Biochemist: The target is a DUF6457 domain-containing protein: MTVMDDWVTAACAELDLDPAEVSVPMVLDLAKDVAHQVLRPGAPVSAYLLGVAVGRGADPAATAARLSRLAGSWPVELDGTAPTG

The starting nanobody, numbered sequentially along its chain, is: QVQLQESGGGLVEAGGSLRLSCLGSGLTIKYYVMGWFRQAPGKEREFVASIKSGDGATNYADSVKGRFTISRDNAKNTVYLQMSSLKPEDTAVYYCAGKSGGEPQVWGQGTQVTVSS

Predicted structure:
């Protein structure tokens, strides 16, 4: 049992949600992909977007995978002009 | 501390091969677009090759297409540049670089490759 487990349980109770419908590992994996490959503030925004899509009937795992693939293909470019020291 | 350390440079005869390695410390390269640049004396630094984090898509400068291959081993936190059919024009200091999202780009210190005719 972790503080995260306790938090999610309490938060679900507050919102009248079933914790069994929540996959913390899936959301954290998505958050890591976005934070590292796009930008760190994008992680909480992406988790919210996932929740909106799922609330409208999208499959959680498939939707998270789509966002993770988008993050992995995000146009990050190396800059040859940056100082090397 | 975040560092990239190149190795594998040296002196090689034209037509020969070398494999460069770039080891990451303090960063997880699987989240990075990784790449190689090179700078010959008196010339500007030029792009050589890159490999994207997600799908691993690669990109190459026209001057090295078909001769160089970039790859990565996420378990070893290392990026490679396999160089084949080397030409004297490939003589340069080769630099490893990495970038993720909005974070500042990281550079290695460079490794010398010298191709003798």
């Amino acid at each position: 049992m972790t503080v995260m487990d306790d938090w999610v349980t309490a938060a679900c109770a507050e919102l009248d949600l079933d914790p069994a419908e929540v996959s913390v590992p899936m959301v954290l994996d998505l958050a890591k992909d976005v934070a590292h490959q796009v930008l760190r503030p994008g992680a909480p925004v992406s988790a919210y977007l996932l929740g909106v899509a799922v609330g409208r009937g999208a499959d959680p795992a498939a939707t998270a995978a789509r966002l993770s693939r988008l993050a992995g293909s995000w146009p990050v470019e190396l800059d040859g002009t940056a100082p090397t020291g | 501390q975040v560092q990239l350390q190149e190795s594998g440079g040296g002196l090689v005869e034209a037509g020969g091969s070398l494999r460069l390695s770039c080891l990451g410390s303090g960063l997880t390269i699987k989240y990075y677009v990784m790449g190689w640049f090179r700078q010959a004396p008196g010339k500007e630094r030029e792009f050589v090759a890159s490999i994207k984090s997600g799908d691993g898509a690669t990109n190459y400068a026209d001057s090295v297409k078909g001769r160089f291959t970039i790859s990565r081993d996420n378990a070893k936190n290392t990026v490679y540049l396999q160089m084949s059919s080397l030409k004297p024009e490939d003589t340069a200091v080769y630099y490893c670089a990495g970038k993720s999202g909005g974070e500042p780009q990281v550079w290695g210190q460079g490794t010398q490759v010298t191709v003798s005719s």

Structural biologist: Every structure and effect here comes from comparing computed predictions, not from measurement.

Biochemist: The first mutant is G35L/G101V. The binder's G35 in CDR1 grazes target L78, and G101 in CDR3 brushes H36, Q37, V38 and V76. Does it weaken or strengthen binding?

Structural biologist: It's predicted to weaken it, so we keep the starting design. No reliable pose emerges. Either larger side chain might crowd a spot where glycine fits.

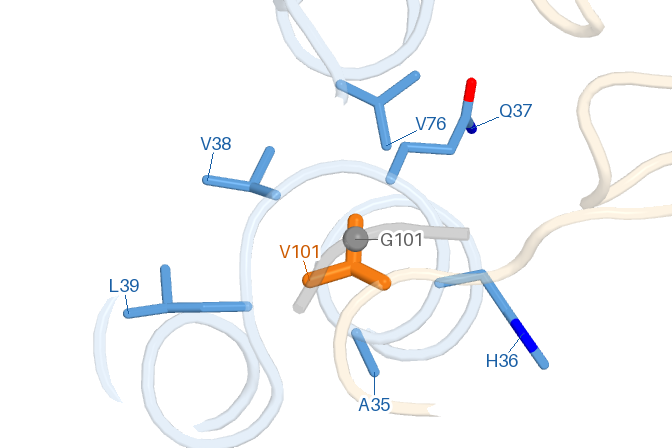
G101V near target H36, Q37, V38 and V76, with the old side chain in gray, the new in orange and target residues in blue. In every panel, a dashed line is a polar contact in that particular model; the discussion ignores those that don't recur across predictions.

Biochemist: In CDR3, K99 rests on target V76, and G102 makes a backbone hydrogen bond with V38. Should K99R/G102Q be considered a gain-of-binding mutant?

Structural biologist: Yes, it gains predicted binding, and both swaps carry forward. R99 stays on V76 and hydrogen-bonds to the target's E77 backbone, while Q102 keeps the V38 bond and packs against L39. Longer side chains seem to reach more target surface, though either could be responsible.

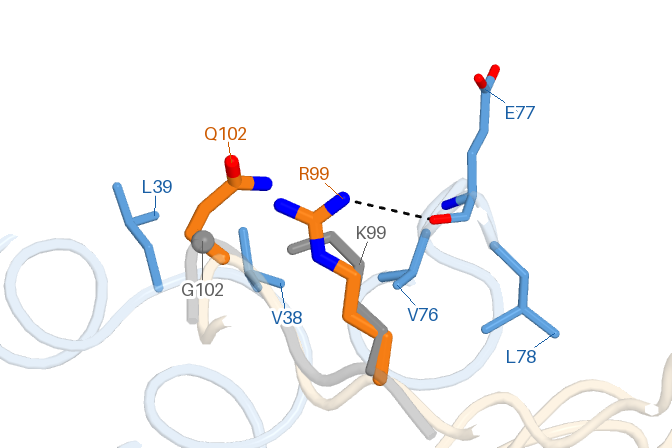
K99R/G102Q with target V38, L39, V76 and E77.

Biochemist: In CDR2, K52 has no stable contact and S53 hydrogen-bonds to target Q37. I'm worried K52L/S53H might wreck binding. Should I be?

Structural biologist: No, it's expected to enhance binding greatly, and becomes the best design so far. L52 packs on target S73. H53 lies against Q37, G72 and V76 and bonds to the backbones of A71 and W74, plausibly because its ring offers both a flat face and polar nitrogens. The binder's G54 switches its backbone bond from G72 to Q37, while D55 picks up G72 and S73.

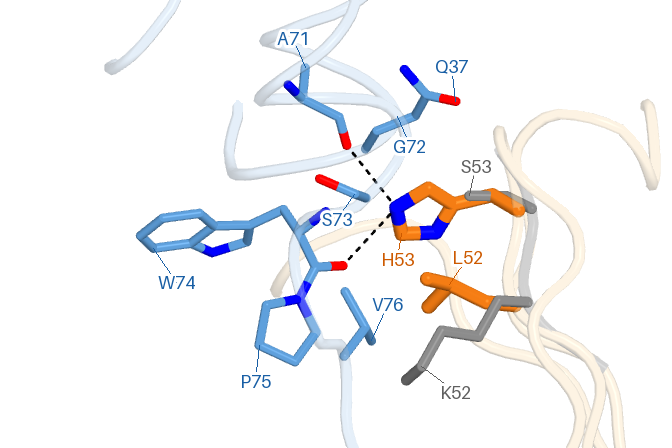
K52L/S53H with target Q37, A71, G72, S73, W74 and V76.

Biochemist: The binder's V33 in CDR1 packs on target V76 and L78, and G101 now has a backbone bond with H36. Does V33I/G101D weaken or strengthen the association?

Structural biologist: It weakens it sharply in the prediction, with no dependable pose, so we drop both. Isoleucine is a modest change; I suspect aspartate's bulk and charge at a close backbone contact, but can't separate them.

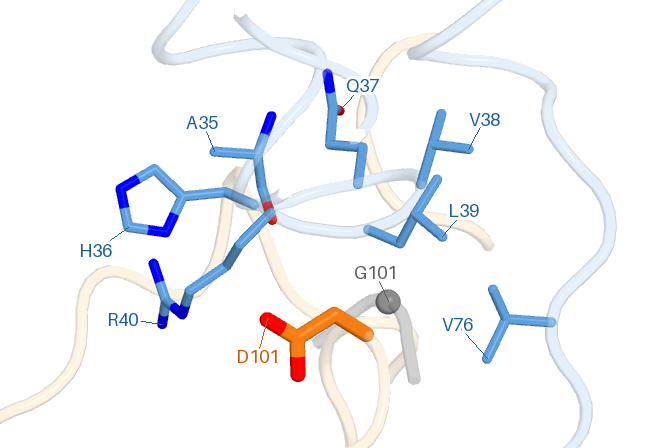
G101D among target H36, Q37, V38, R40 and V76.

Biochemist: Does V33K/D55N weaken or strengthen binding? V33 sits on target V76 and L78; D55 touches S73 and bonds to G72 backbone to backbone.

Structural biologist: It strengthens modelled binding, and we keep both. K33 retains the packing and adds a hydrogen bond to V76's backbone, probably pairing its greasy stem with a polar tip. N55 makes aspartate's contacts without the charge. The binder's Q105 loses its packing on A82.

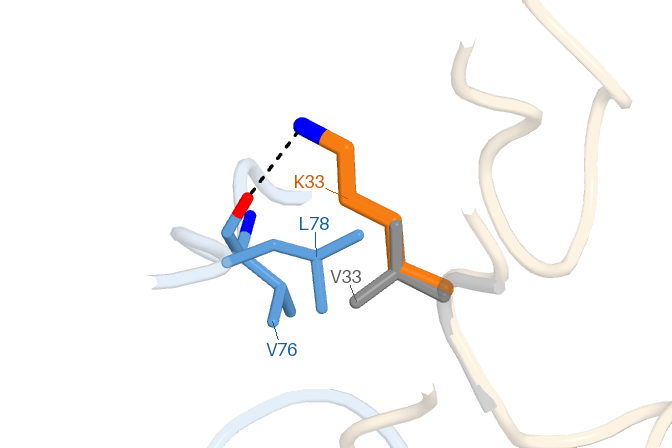
V33K beside target V76 and L78.

Biochemist: Should K33D/S100N count as a gain? K33 has those V76 and L78 contacts, and S100 in CDR3 hydrogen-bonds to the target's H36 backbone.

Structural biologist: No, it loses much predicted binding and is set aside. There's no trustworthy pose. Aspartate lacks lysine's long stem and can't donate to a backbone carbonyl, and asparagine may fit serine's place poorly.

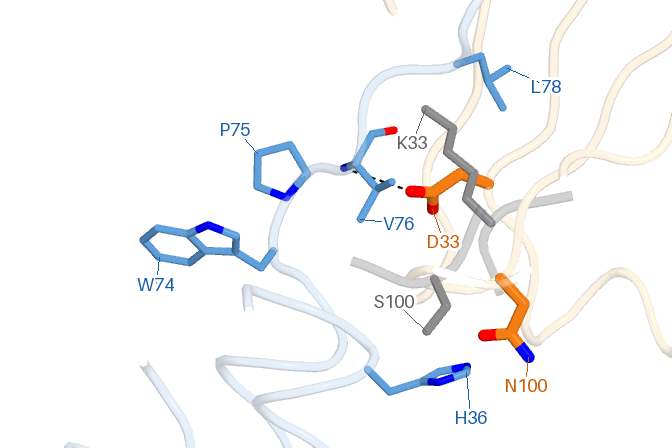
K33D/S100N with target H36, V76 and L78.

Biochemist: The binder's L52 leans on target S73, and S100 bonds to H36. Should I worry about L52Q/S100H?

Structural biologist: Yes, binding is predicted to worsen greatly, so neither stays. Without a credible pose I can only infer that 52 prefers a nonpolar side chain, or that 100 needs a small one.

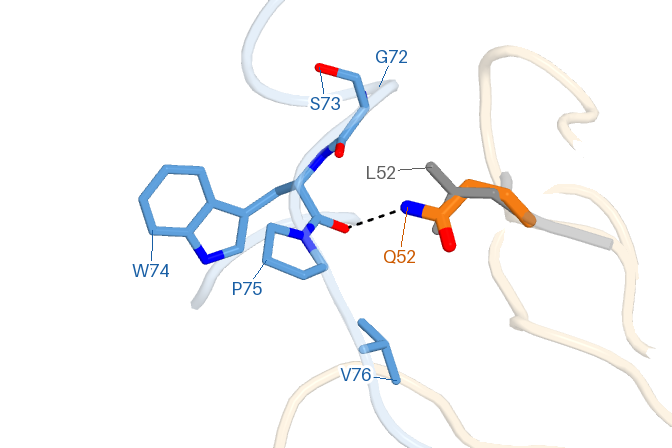
L52Q near target G72, S73 and W74.

Biochemist: Does N55Q/S100M weaken or strengthen the association? The binder's N55 holds target G72 and S73, and S100 holds H36's backbone.

Structural biologist: It weakens the computed association, so we pass on it. Q55 only skims G72, and M100 packs on H36 without serine's hydrogen bond. Both lost bonds could matter.

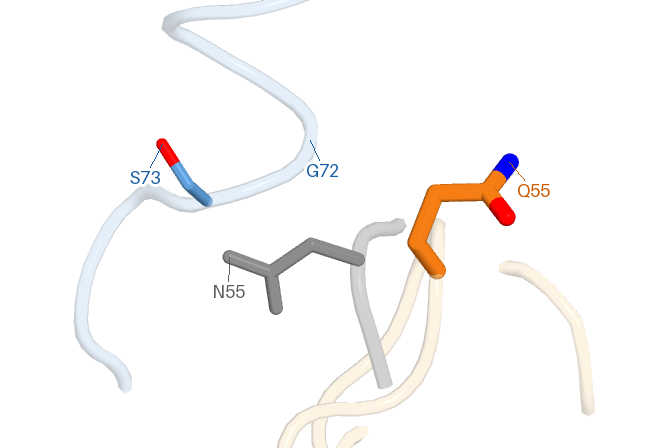
N55Q beside target G72 and S73.

Biochemist: The binder's H53 engages target Q37, A71, G72, W74 and V76, and N55 engages G72 and S73. Does H53S/N55G weaken or strengthen binding?

Structural biologist: It's predicted to weaken it substantially and isn't kept. S53 contacts only Q37, and G55 has no lasting contact. The binder's G54 regains its G72 bond, but Q102 leaves L39. Smaller residues apparently give up much of CDR2's grip.

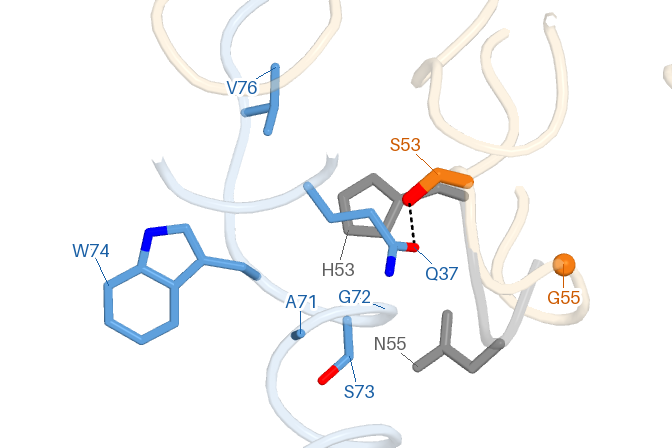
H53S/N55G with target Q37, A71, G72, S73, W74 and V76.

Biochemist: Is M34D/N55H a gain-of-binding mutant? M34 in CDR1 hardly reaches target L78, while N55 sits on G72 and S73.

Structural biologist: No, the predicted loss is large, with no convincing pose, and we discard it. Position 34 usually faces into a nanobody's core, where a charge could disturb the fold. Histidine may also suit 55 poorly.

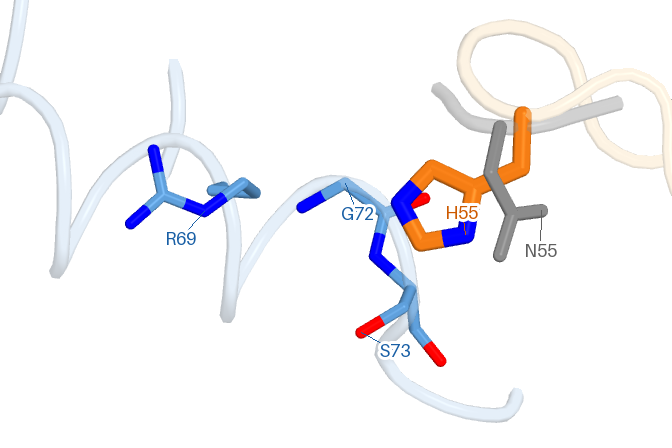
N55H laid onto the earlier design's pose, near target R69, G72 and S73.

Biochemist: I'm worried about K33P/N55G, given K33's contacts with target V76 and L78, and N55's with G72 and S73. Should I be?

Structural biologist: Yes, expected binding falls steeply, so the best design so far stands. No pose is reliable. Proline removes lysine's amine and constrains the backbone, while glycine may loosen CDR2.

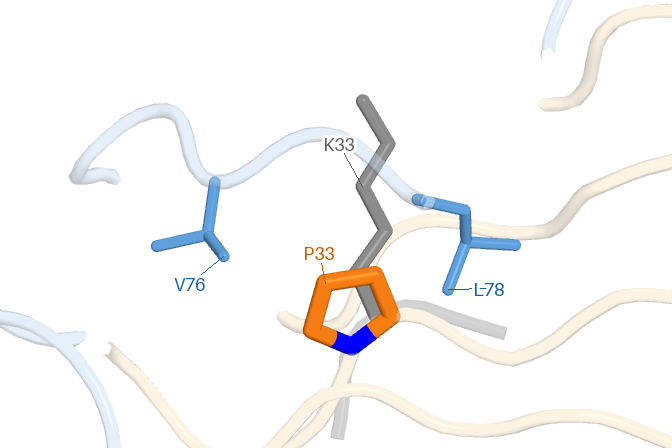
K33P beside target V76 and L78.

Biochemist: The binder's L52 packs on target S73, and G101 pairs with H36's backbone. Does L52N/G101F weaken or strengthen the association?

Structural biologist: It weakens it greatly in the model, again without a dependable pose, and we leave it. A ring at 101 probably can't fit so near the target, though a polar 52 may also cost something.

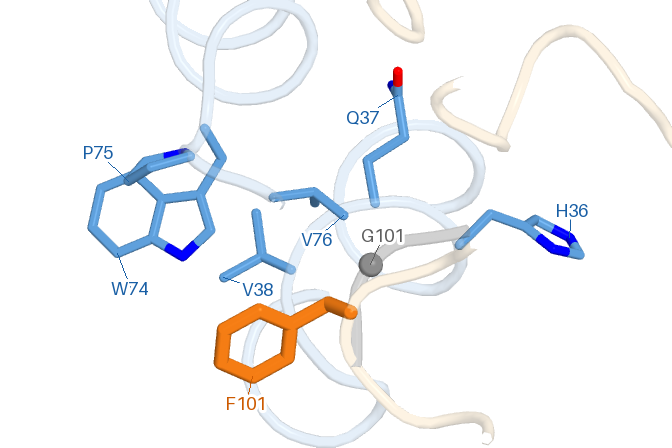
G101F among target H36, Q37, V38, W74 and V76.

Biochemist: In CDR1, I29 makes no persistent target contact and M34 just grazes L78. Does I29F/M34L weaken or strengthen binding?

Structural biologist: It strengthens predicted binding, and both carry forward. F29 stays off the target and L34 still only grazes L78, so the contacts don't explain the gain.

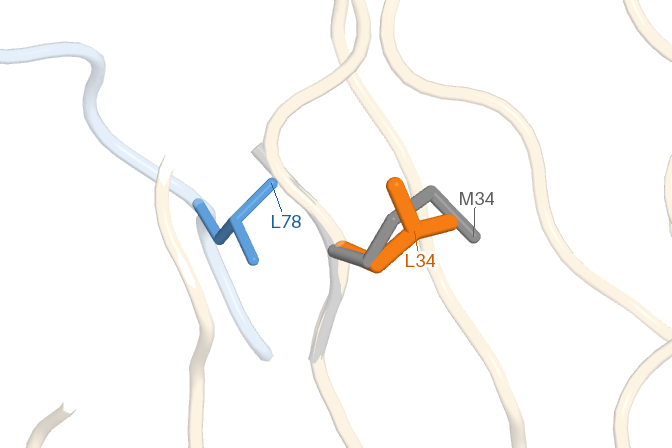
M34L near target L78.

Biochemist: Should L34F/R99Q be considered a gain? The binder's L34 brushes target L78; R99 packs on V76 and bonds to E77's backbone.

Structural biologist: No, it loses a great deal of computed binding, so we revert. F34 still brushes L78, and Q99 keeps V76 but misses E77. Losing that bond and a positive charge near an acidic loop may hurt, as might a ring crowding the binder's core.

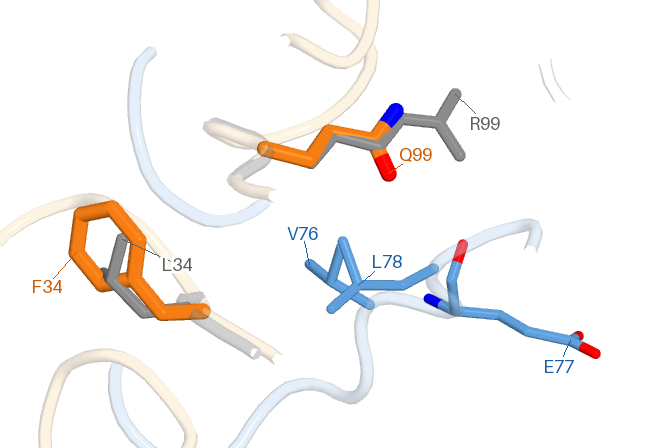
L34F/R99Q with target V76, E77 and L78.

Biochemist: The binder's G101 bonds to target H36's backbone, and Q102 rests on L39. Might G101A/Q102G wreck binding?

Structural biologist: Binding is predicted to worsen, so it isn't adopted. A101 keeps the H36 bond and packs on Q37 and V38, so a methyl seems to fit. But G102 has no stable contact, and the binder's E103 stops packing on R40, which may explain the loss.

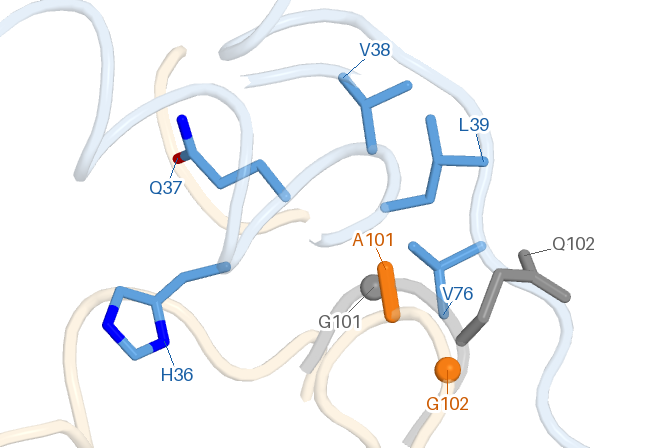
G101A/Q102G with target H36, Q37, V38 and L39.

Biochemist: Does L52A/Q102G weaken or strengthen the association? L52 packs on target S73, and Q102 on L39.

Structural biologist: It weakens the predicted association considerably and isn't kept. A52 loses S73, and G102 has just a backbone bond with V38. The binder's N55 releases G72 and S73, and E103 stops packing on R40. New contacts, binder Y31 to K32 and H53 to G72's backbone, apparently can't offset trimming both side chains.

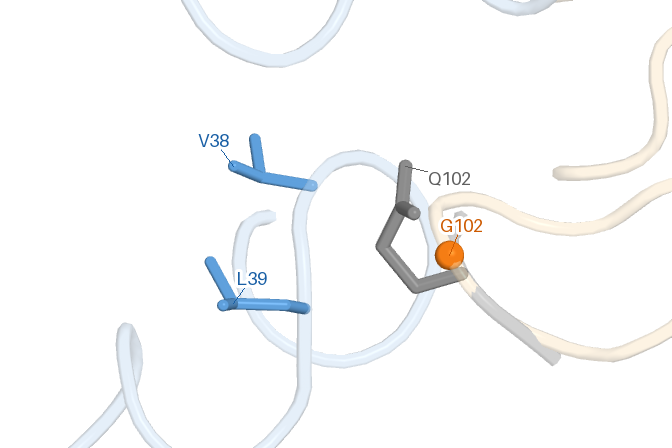
Q102G beside target V38 and L39.

Biochemist: Which design is best overall?

Structural biologist: The one carrying I29F/V33K/M34L/K52L/S53H/D55N/K99R/G102Q, with a confidently modelled interface and far better predicted binding than the start: QVQLQESGGGLVEAGGSLRLSCLGSGLTFKYYKLGWFRQAPGKEREFVASILHGNGATNYADSVKGRFTISRDNAKNTVYLQMSSLKPEDTAVYYCAGRSGQEPQVWGQGTQVTVSS

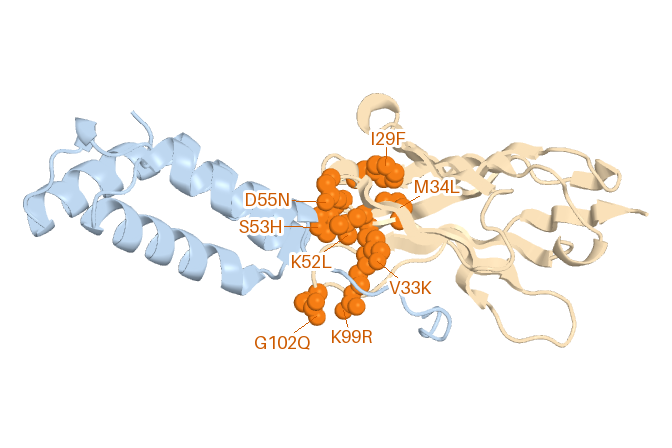
The whole final complex, with the target pale blue, the binder pale orange and side chains that differ from the start as orange spheres.

Biochemist: So what does this target want from a binder?

Structural biologist: The predictions favor side chains that pack while hydrogen-bonding to exposed target backbone. On the binder, that means long, basic K33 and R99 along target V76 to L78, and H53 between Q37 and the A71 to V76 stretch, flanked by nonpolar L52 and compact, polar N55. In CDR3 they favor small S100 and G101 against H36, Q102 reaching L39, and acidic E103 forming a salt bridge with R40.

The binder's Y31 bonds to target D33 and packs on H36 and Q37, while F37, Q105 and W107 cover the loop from L78 to T84. Those four and E103 are never swapped, so alternatives are untested.

The predictions disfavor larger residues at 100, anything beyond alanine at 101, aspartate or proline at 33, charge or a ring at 34, and shrinking 52, 53, 55 or 102 to a minimal side chain. Every swap comes paired, so these preferences remain inferences.